# Mutating a minibinder against Nodulation protein S

The target is Nodulation protein S from *Sinorhizobium fredii*.

Target sequence: MCKSLCRSVHGVSEANLTQVNNYHLLHRELAAEDPWRLDANAFEQERHSQMLRLSLSQGPITNALEVGCAAGAFTEKLAPYCKRLTVIDVVPRAIARTRQRMKESSHINWIVADVRQFSTQQLFDLIVVAEVLYYLEDVAAIRTAVHNLVSMLAPSGHMVFGSAIDANCRRWGHVAGAETVIAMLNETLIEVERLYCRGASVNEDCLLSRFQKSTT

Starting binder sequence: MPKRPFVQMTDELFEIIEEAFEEAEQNPNASEELVEEIDRAVIEFLRNGGDPEDLRRALQEVLERYR

All structures and binding changes here are computed predictions, not laboratory measurements.

## 1. F21Y

How does F21Y rate as a change to binding? Most likely harmful, by prediction. In the binder's first helix, F21 rests against target R93. Tyrosine adds only a hydroxyl, yet the design cannot be placed reliably on the target. The starting binder remains the parent sequence.

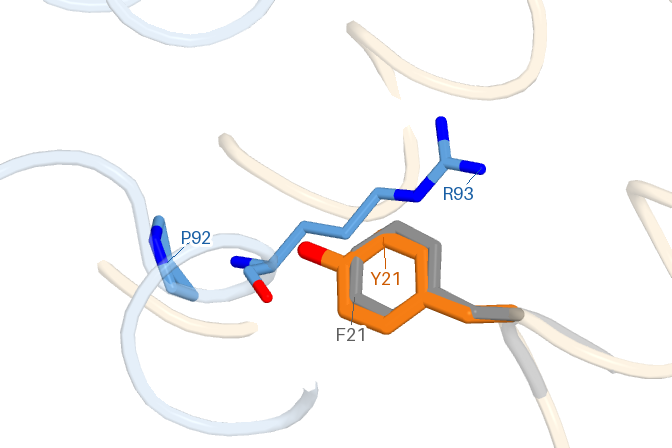
F21Y near target P92 and R93, with the old side chain gray, the new one orange and target residues blue. In every panel, a dashed line is a polar contact in that particular model; the discussion ignores those that don't recur across predictions.

## 2. V35E

What does V35E do to affinity? Nothing meaningful is predicted. In the binder's second helix, V35 touches target R93, whereas glutamate hydrogen-bonds to target H27. The binder shifts, gaining a salt bridge to target R97 and losing another to R99, changes that may cancel. The mutation is dropped.

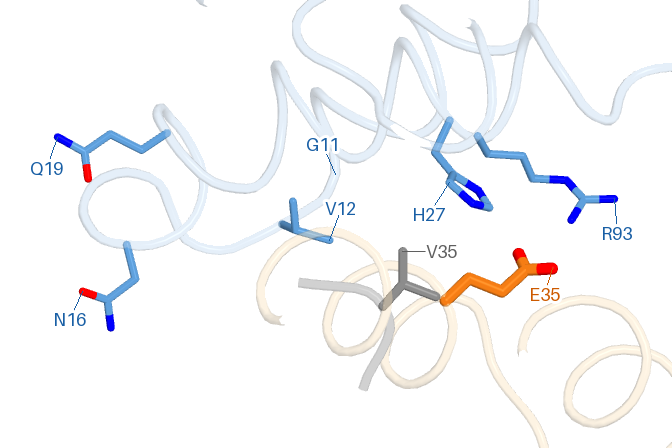
V35E with target Q19, H27 and R93.

## 3. D11E

What is the expected outcome of D11E? Probably unchanged binding. Binder D11, in the first helix, forms a salt bridge with target R99. Glutamate keeps the charge, but its contacts are uncertain because the design has no dependable placement. The parent sequence stays.

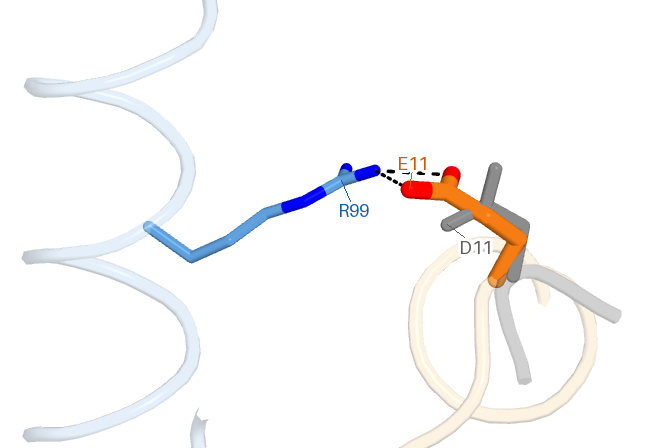
D11E beside target R99.

## 4. F6W+V35A

Is F6W+V35A good or bad for binding? Good, the prediction says. In the binder's opening loop, W6 keeps phenylalanine's contacts with target I111 and F118, reaches A113 and hydrogen-bonds to the S119 backbone. The small A35 only grazes target R93, which now forms salt bridges with binder E32 and D39. Binder M9 also gains a backbone hydrogen bond with target W110. The larger ring or the room around R93 could be responsible. Both mutations enter the parent sequence.

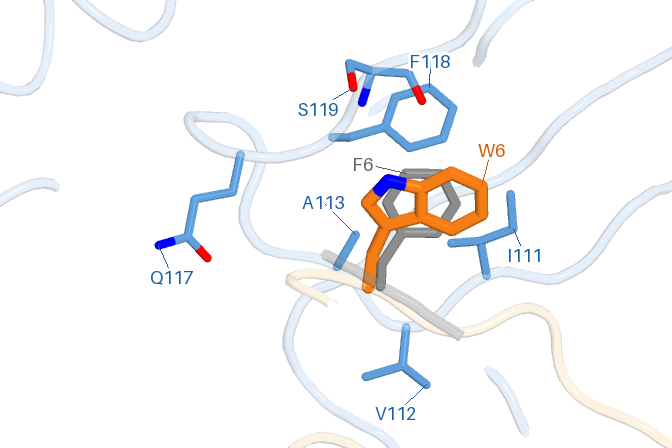
F6W with target I111, A113, F118 and S119.

## 5. E36D+D39Y

Would E36D+D39Y make a stronger or weaker candidate? Far weaker, as modelled, so it is discarded. In the binder's second helix, E36 only brushes target R28, but D39 lies against target P92 and binds both the backbone and charged side chain of R93. The design finds no convincing fit, plausibly because a bulky, neutral tyrosine cannot replace that small acid.

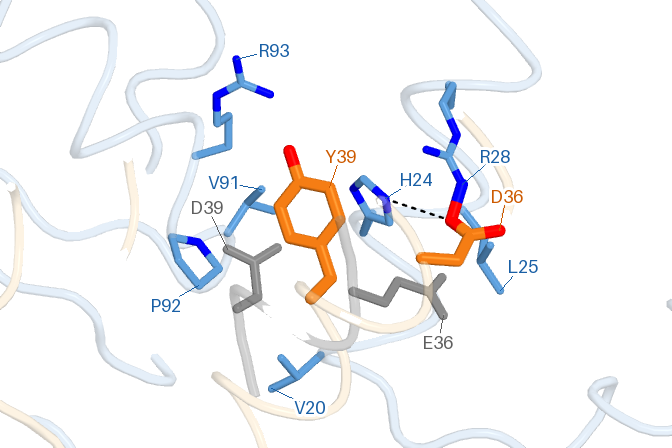
E36D+D39Y with target H24, R28, P92 and R93.

## 6. Q8K+F14Y

How does Q8K+F14Y rate for binding? The prediction is that it does harm. In the binder's loop, K8 loses glutamine's hydrogen bond to target N109. In the first helix, F14 nestles against target I95, A96, R99 and W110; tyrosine keeps A96 and turns to hydrogen-bond with Q100 as the binder shifts. The hydroxyl may suit this largely nonpolar patch poorly, though either mutation could be at fault. Neither is kept.

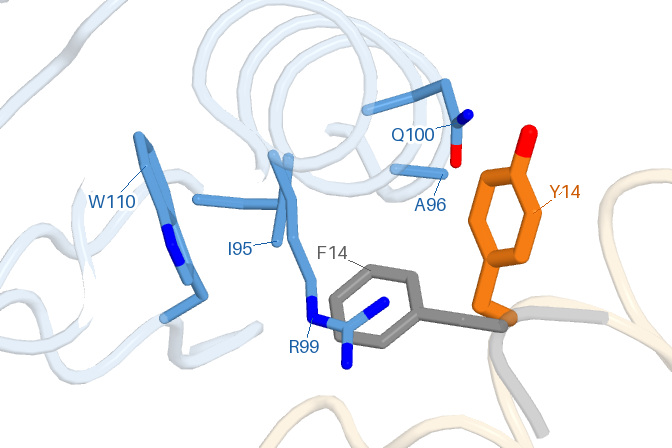
F14Y with target I95, A96, R99, Q100 and W110.

## 7. M9L+D39N

What does M9L+D39N do to affinity? It lowers predicted affinity, so the parent sequence stands. Binder M9, in the loop, lies against target W110 and V112, while asparagine at binder position 39 removes the charge that pairs with target R93. No trustworthy arrangement emerges, and this design alone cannot apportion the loss.

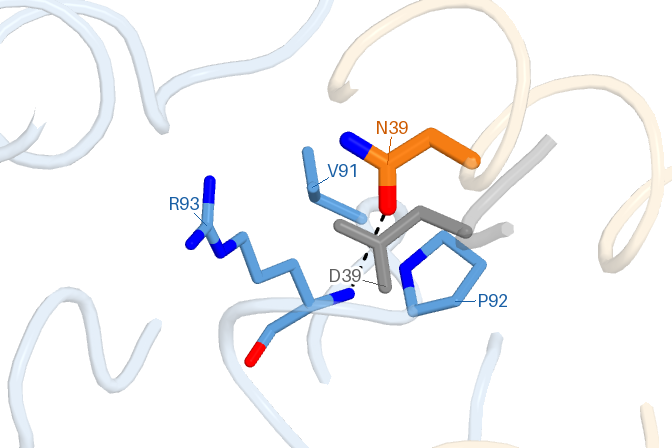
D39N near target V91, P92 and R93.

## 8. E32D

What outcome is expected from E32D? Binding probably stays the same. Shortening this acid in the binder's second helix breaks its salt bridge with target R93, leaving a faint contact with target A31. Binder D39 loses its bridge too, while binder E36 gains a hydrogen bond to the backbone of target H24. These bridges therefore seem dispensable here. The mutation is not retained.

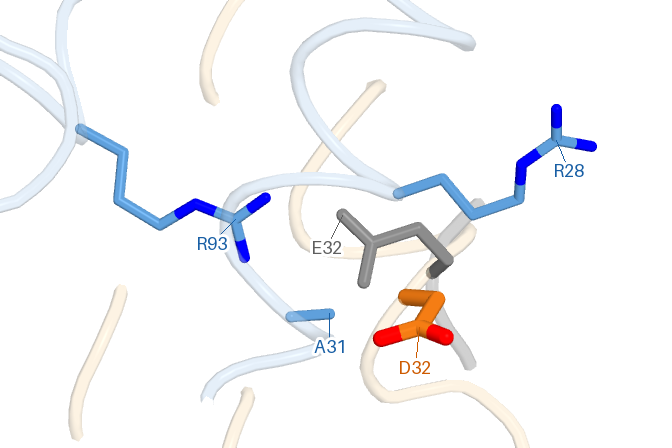
E32D with target R28, A31 and R93.

## 9. M9L

Is M9L alone good or bad for binding? Bad, as computed, and it is set aside. Leucine still touches target V112 but loses methionine's packing and backbone hydrogen bond with W110. Binder W6 also leaves target I111. In this setting, the branched side chain may disturb how the loop lies along the target's strand.

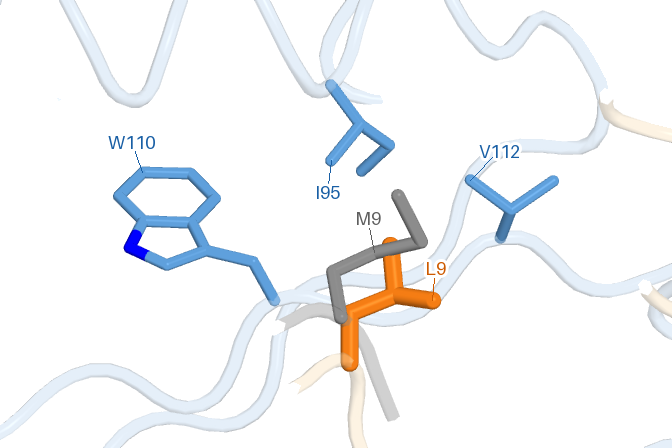
M9L with target I95, W110 and V112.

## 10. P5A+A35R

Would P5A+A35R be a stronger or weaker candidate? Neither; it is predicted to be equivalent. Binder loop position 5 touches target Q117 as either proline or alanine. Binder R35 leans on target R93 but brings positive charge near R93 and R97, so repulsion may offset the added contact. The parent sequence is unchanged.

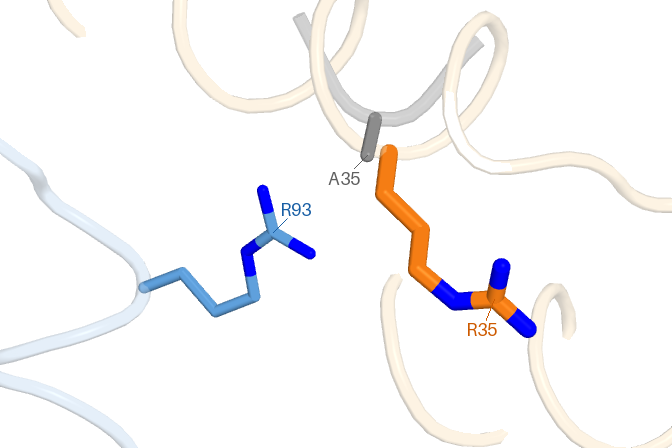
A35R beside target R93.

## 11. D39V

How does D39V rate as a modification? Very harmful to predicted binding, so it is rejected. Valine's side chain can neither hydrogen-bond to the backbone of target R93 nor pair with its charge, and the design has no reliable docked position. This lone mutation shows the value of binder D39, probably through its polar contacts.

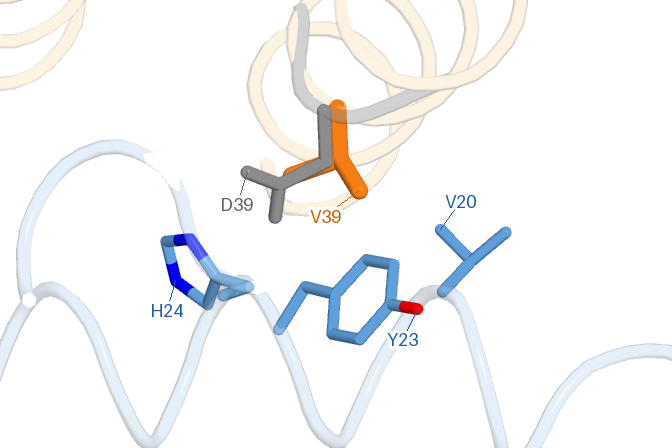
D39V with target V20, Y23 and H24.

## 12. Q8E+F14L

What does Q8E+F14L do to affinity? It raises the modelled affinity. Binder E8 gives up the hydrogen bond to target N109. L14 stays against target R99 and W110 but releases I95 and A96, and binder E18 now reaches A96. A smaller nonpolar residue may let the helix settle, but the contacts do not clearly explain the gain. Both mutations join the parent sequence, their contributions unresolved.

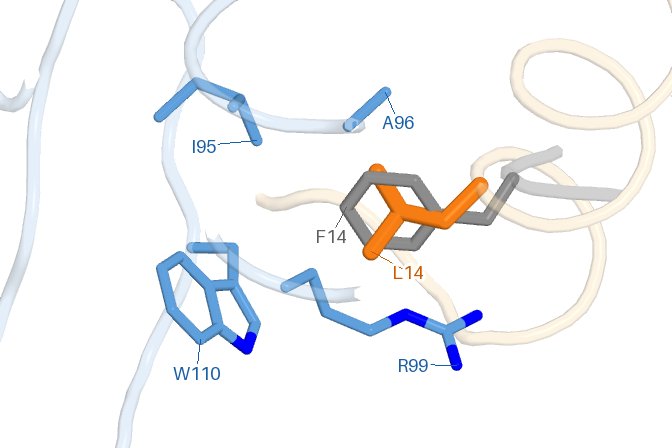
F14L with target I95, A96, R99 and W110.

## 13. A35E

What is the expected result of A35E? Probably no change in binding. Where alanine hardly meets the target, glutamate forms salt bridges with target R93 and R97. However, binder E36 and D39 lose contact with target H27, perhaps cancelling the benefit. The parent sequence keeps alanine.

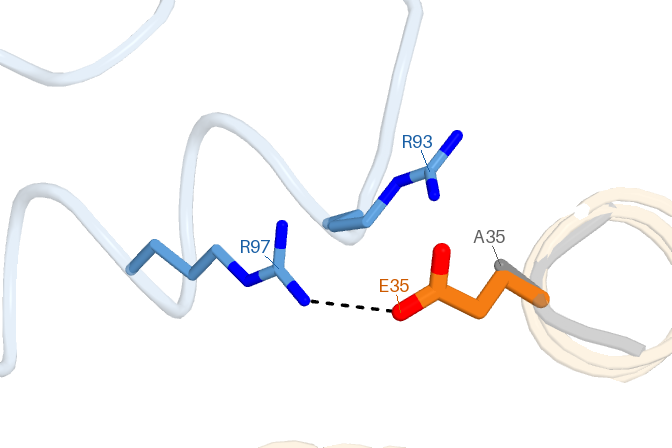
A35E with target R93 and R97.

## 14. M9L

Is M9L good or bad for binding in the current parent sequence? Good, according to the prediction, and it is carried forward. Leucine again keeps target V112 and stops packing against W110, but now the backbone hydrogen bond to W110 survives. Only Q8E+F14L separates this from design 9, so those neighbors may let the loop accommodate leucine while staying paired with the strand.

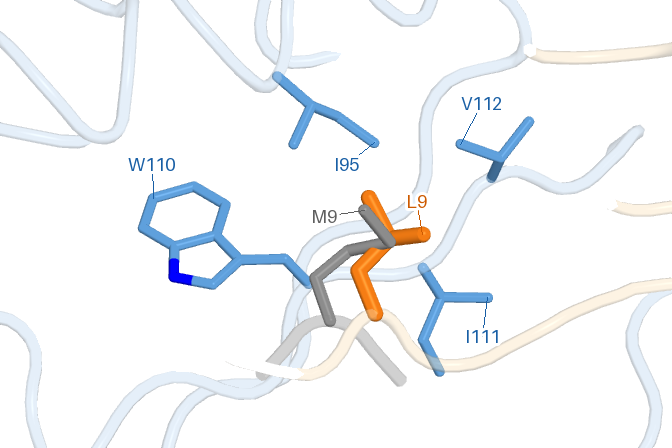
M9L with target I95, W110, I111 and V112.

## 15. F21Y

Would F21Y now give a stronger or weaker candidate? Slightly weaker, the prediction suggests. Tyrosine keeps the contact with target R93 and adds A96. Meanwhile binder D39 loses its hold on target P92 and the R93 backbone, which may outweigh new polar contacts near the target's N-terminus. Phenylalanine stays.

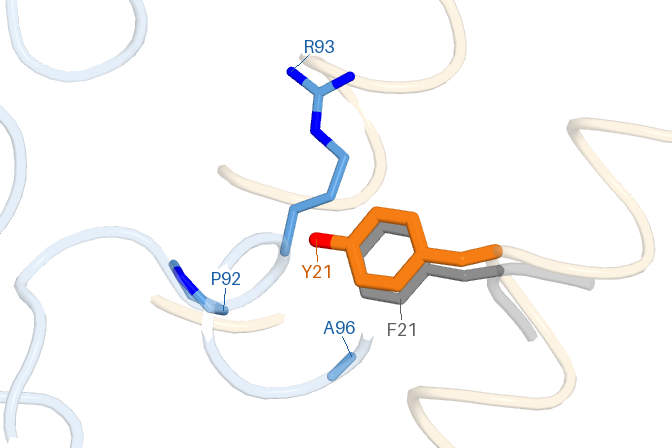
F21Y with target P92, R93 and A96.

## 16. F21Y+I43L

How does F21Y+I43L rate for binding? Harmful in the prediction, though with some doubt. Binder Y21 again touches target R93 and A96. In the second helix, L43 keeps isoleucine's contact with target P92 and adds L17, but the binder's loop loses packing against target S119 and N109. Leucine does not appear to rescue the tyrosine, and neither is adopted.

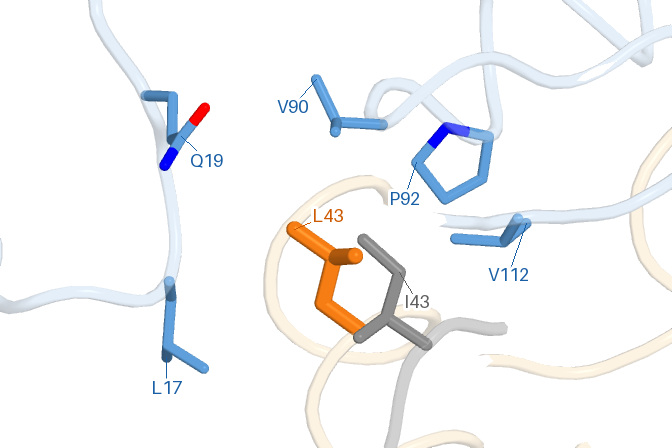
I43L with target L17, V90, P92 and V112.

## 17. E18L+E32Y

What does E18L+E32Y do to affinity? It sharply lowers the predicted affinity. In the binder's first helix, L18 still touches target A96, R99 and Q100 but cannot form glutamate's salt bridge with R99. Binder Y32 trades bonds with target H27 and R93 for contacts with target R28, A32 and E33. Removing both acids facing this arginine-rich surface may explain the loss, though neither mutation is tested alone. The parent sequence stays.

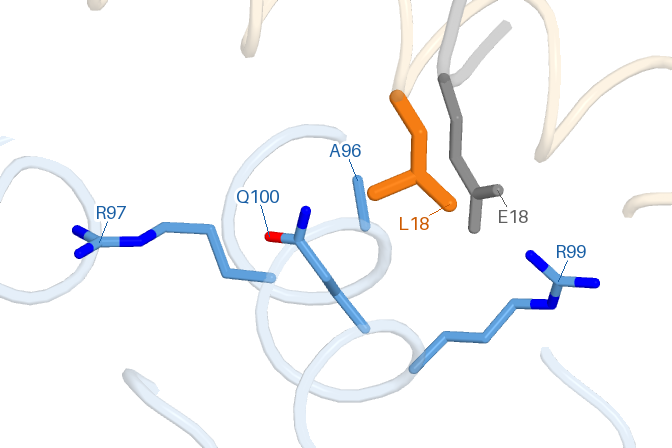
E18L with target A96, R97, R99 and Q100.

## The best design

Design 14 is the best overall. It carries F6W+Q8E+M9L+F14L+V35A and is predicted to bind far better than the start, with a confidently modelled interface.

Final binder sequence: MPKRPWVELTDELLEIIEEAFEEAEQNPNASEELAEEIDRAVIEFLRNGGDPEDLRRALQEVLERYR

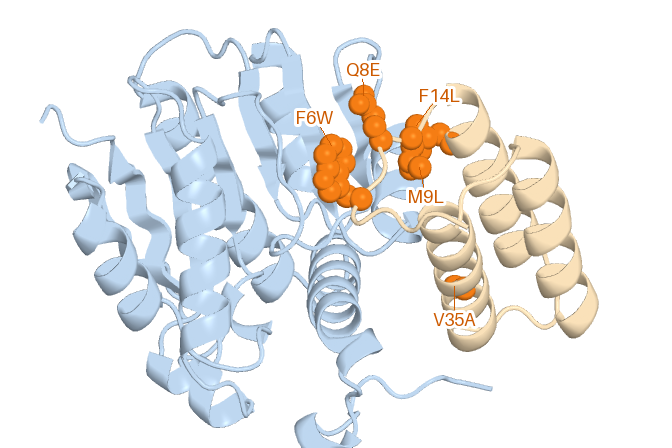
The final complex, with the target pale blue, the binder pale orange and side chains that differ from the start as orange spheres.

## What this target wants

The predictions favor a binder loop that pairs with the target's strand, with the backbones of binder V7 and L9 bonded to target V112 and W110. They favor tryptophan at binder position 6, against target I111 and F118, and leucine at 14, although each arrives with a partner mutation. Leucine at 9 helps only once Q8E+F14L is present.

Along the target's helix, they favor acids facing arginines, most clearly binder D39 at target R93, and probably E18 at target R99. Nonpolar binder residues complete the surface: F21 on target R93, V42 and I43 on target P92, and L46 on target V112. Binder position 35 tolerates either charge, and position 32 accepts a shorter acid.

The predictions argue against replacing D39, placing tyrosine at 21, introducing Q8K+F14Y, or removing the binder's acids at 18 and 32 together.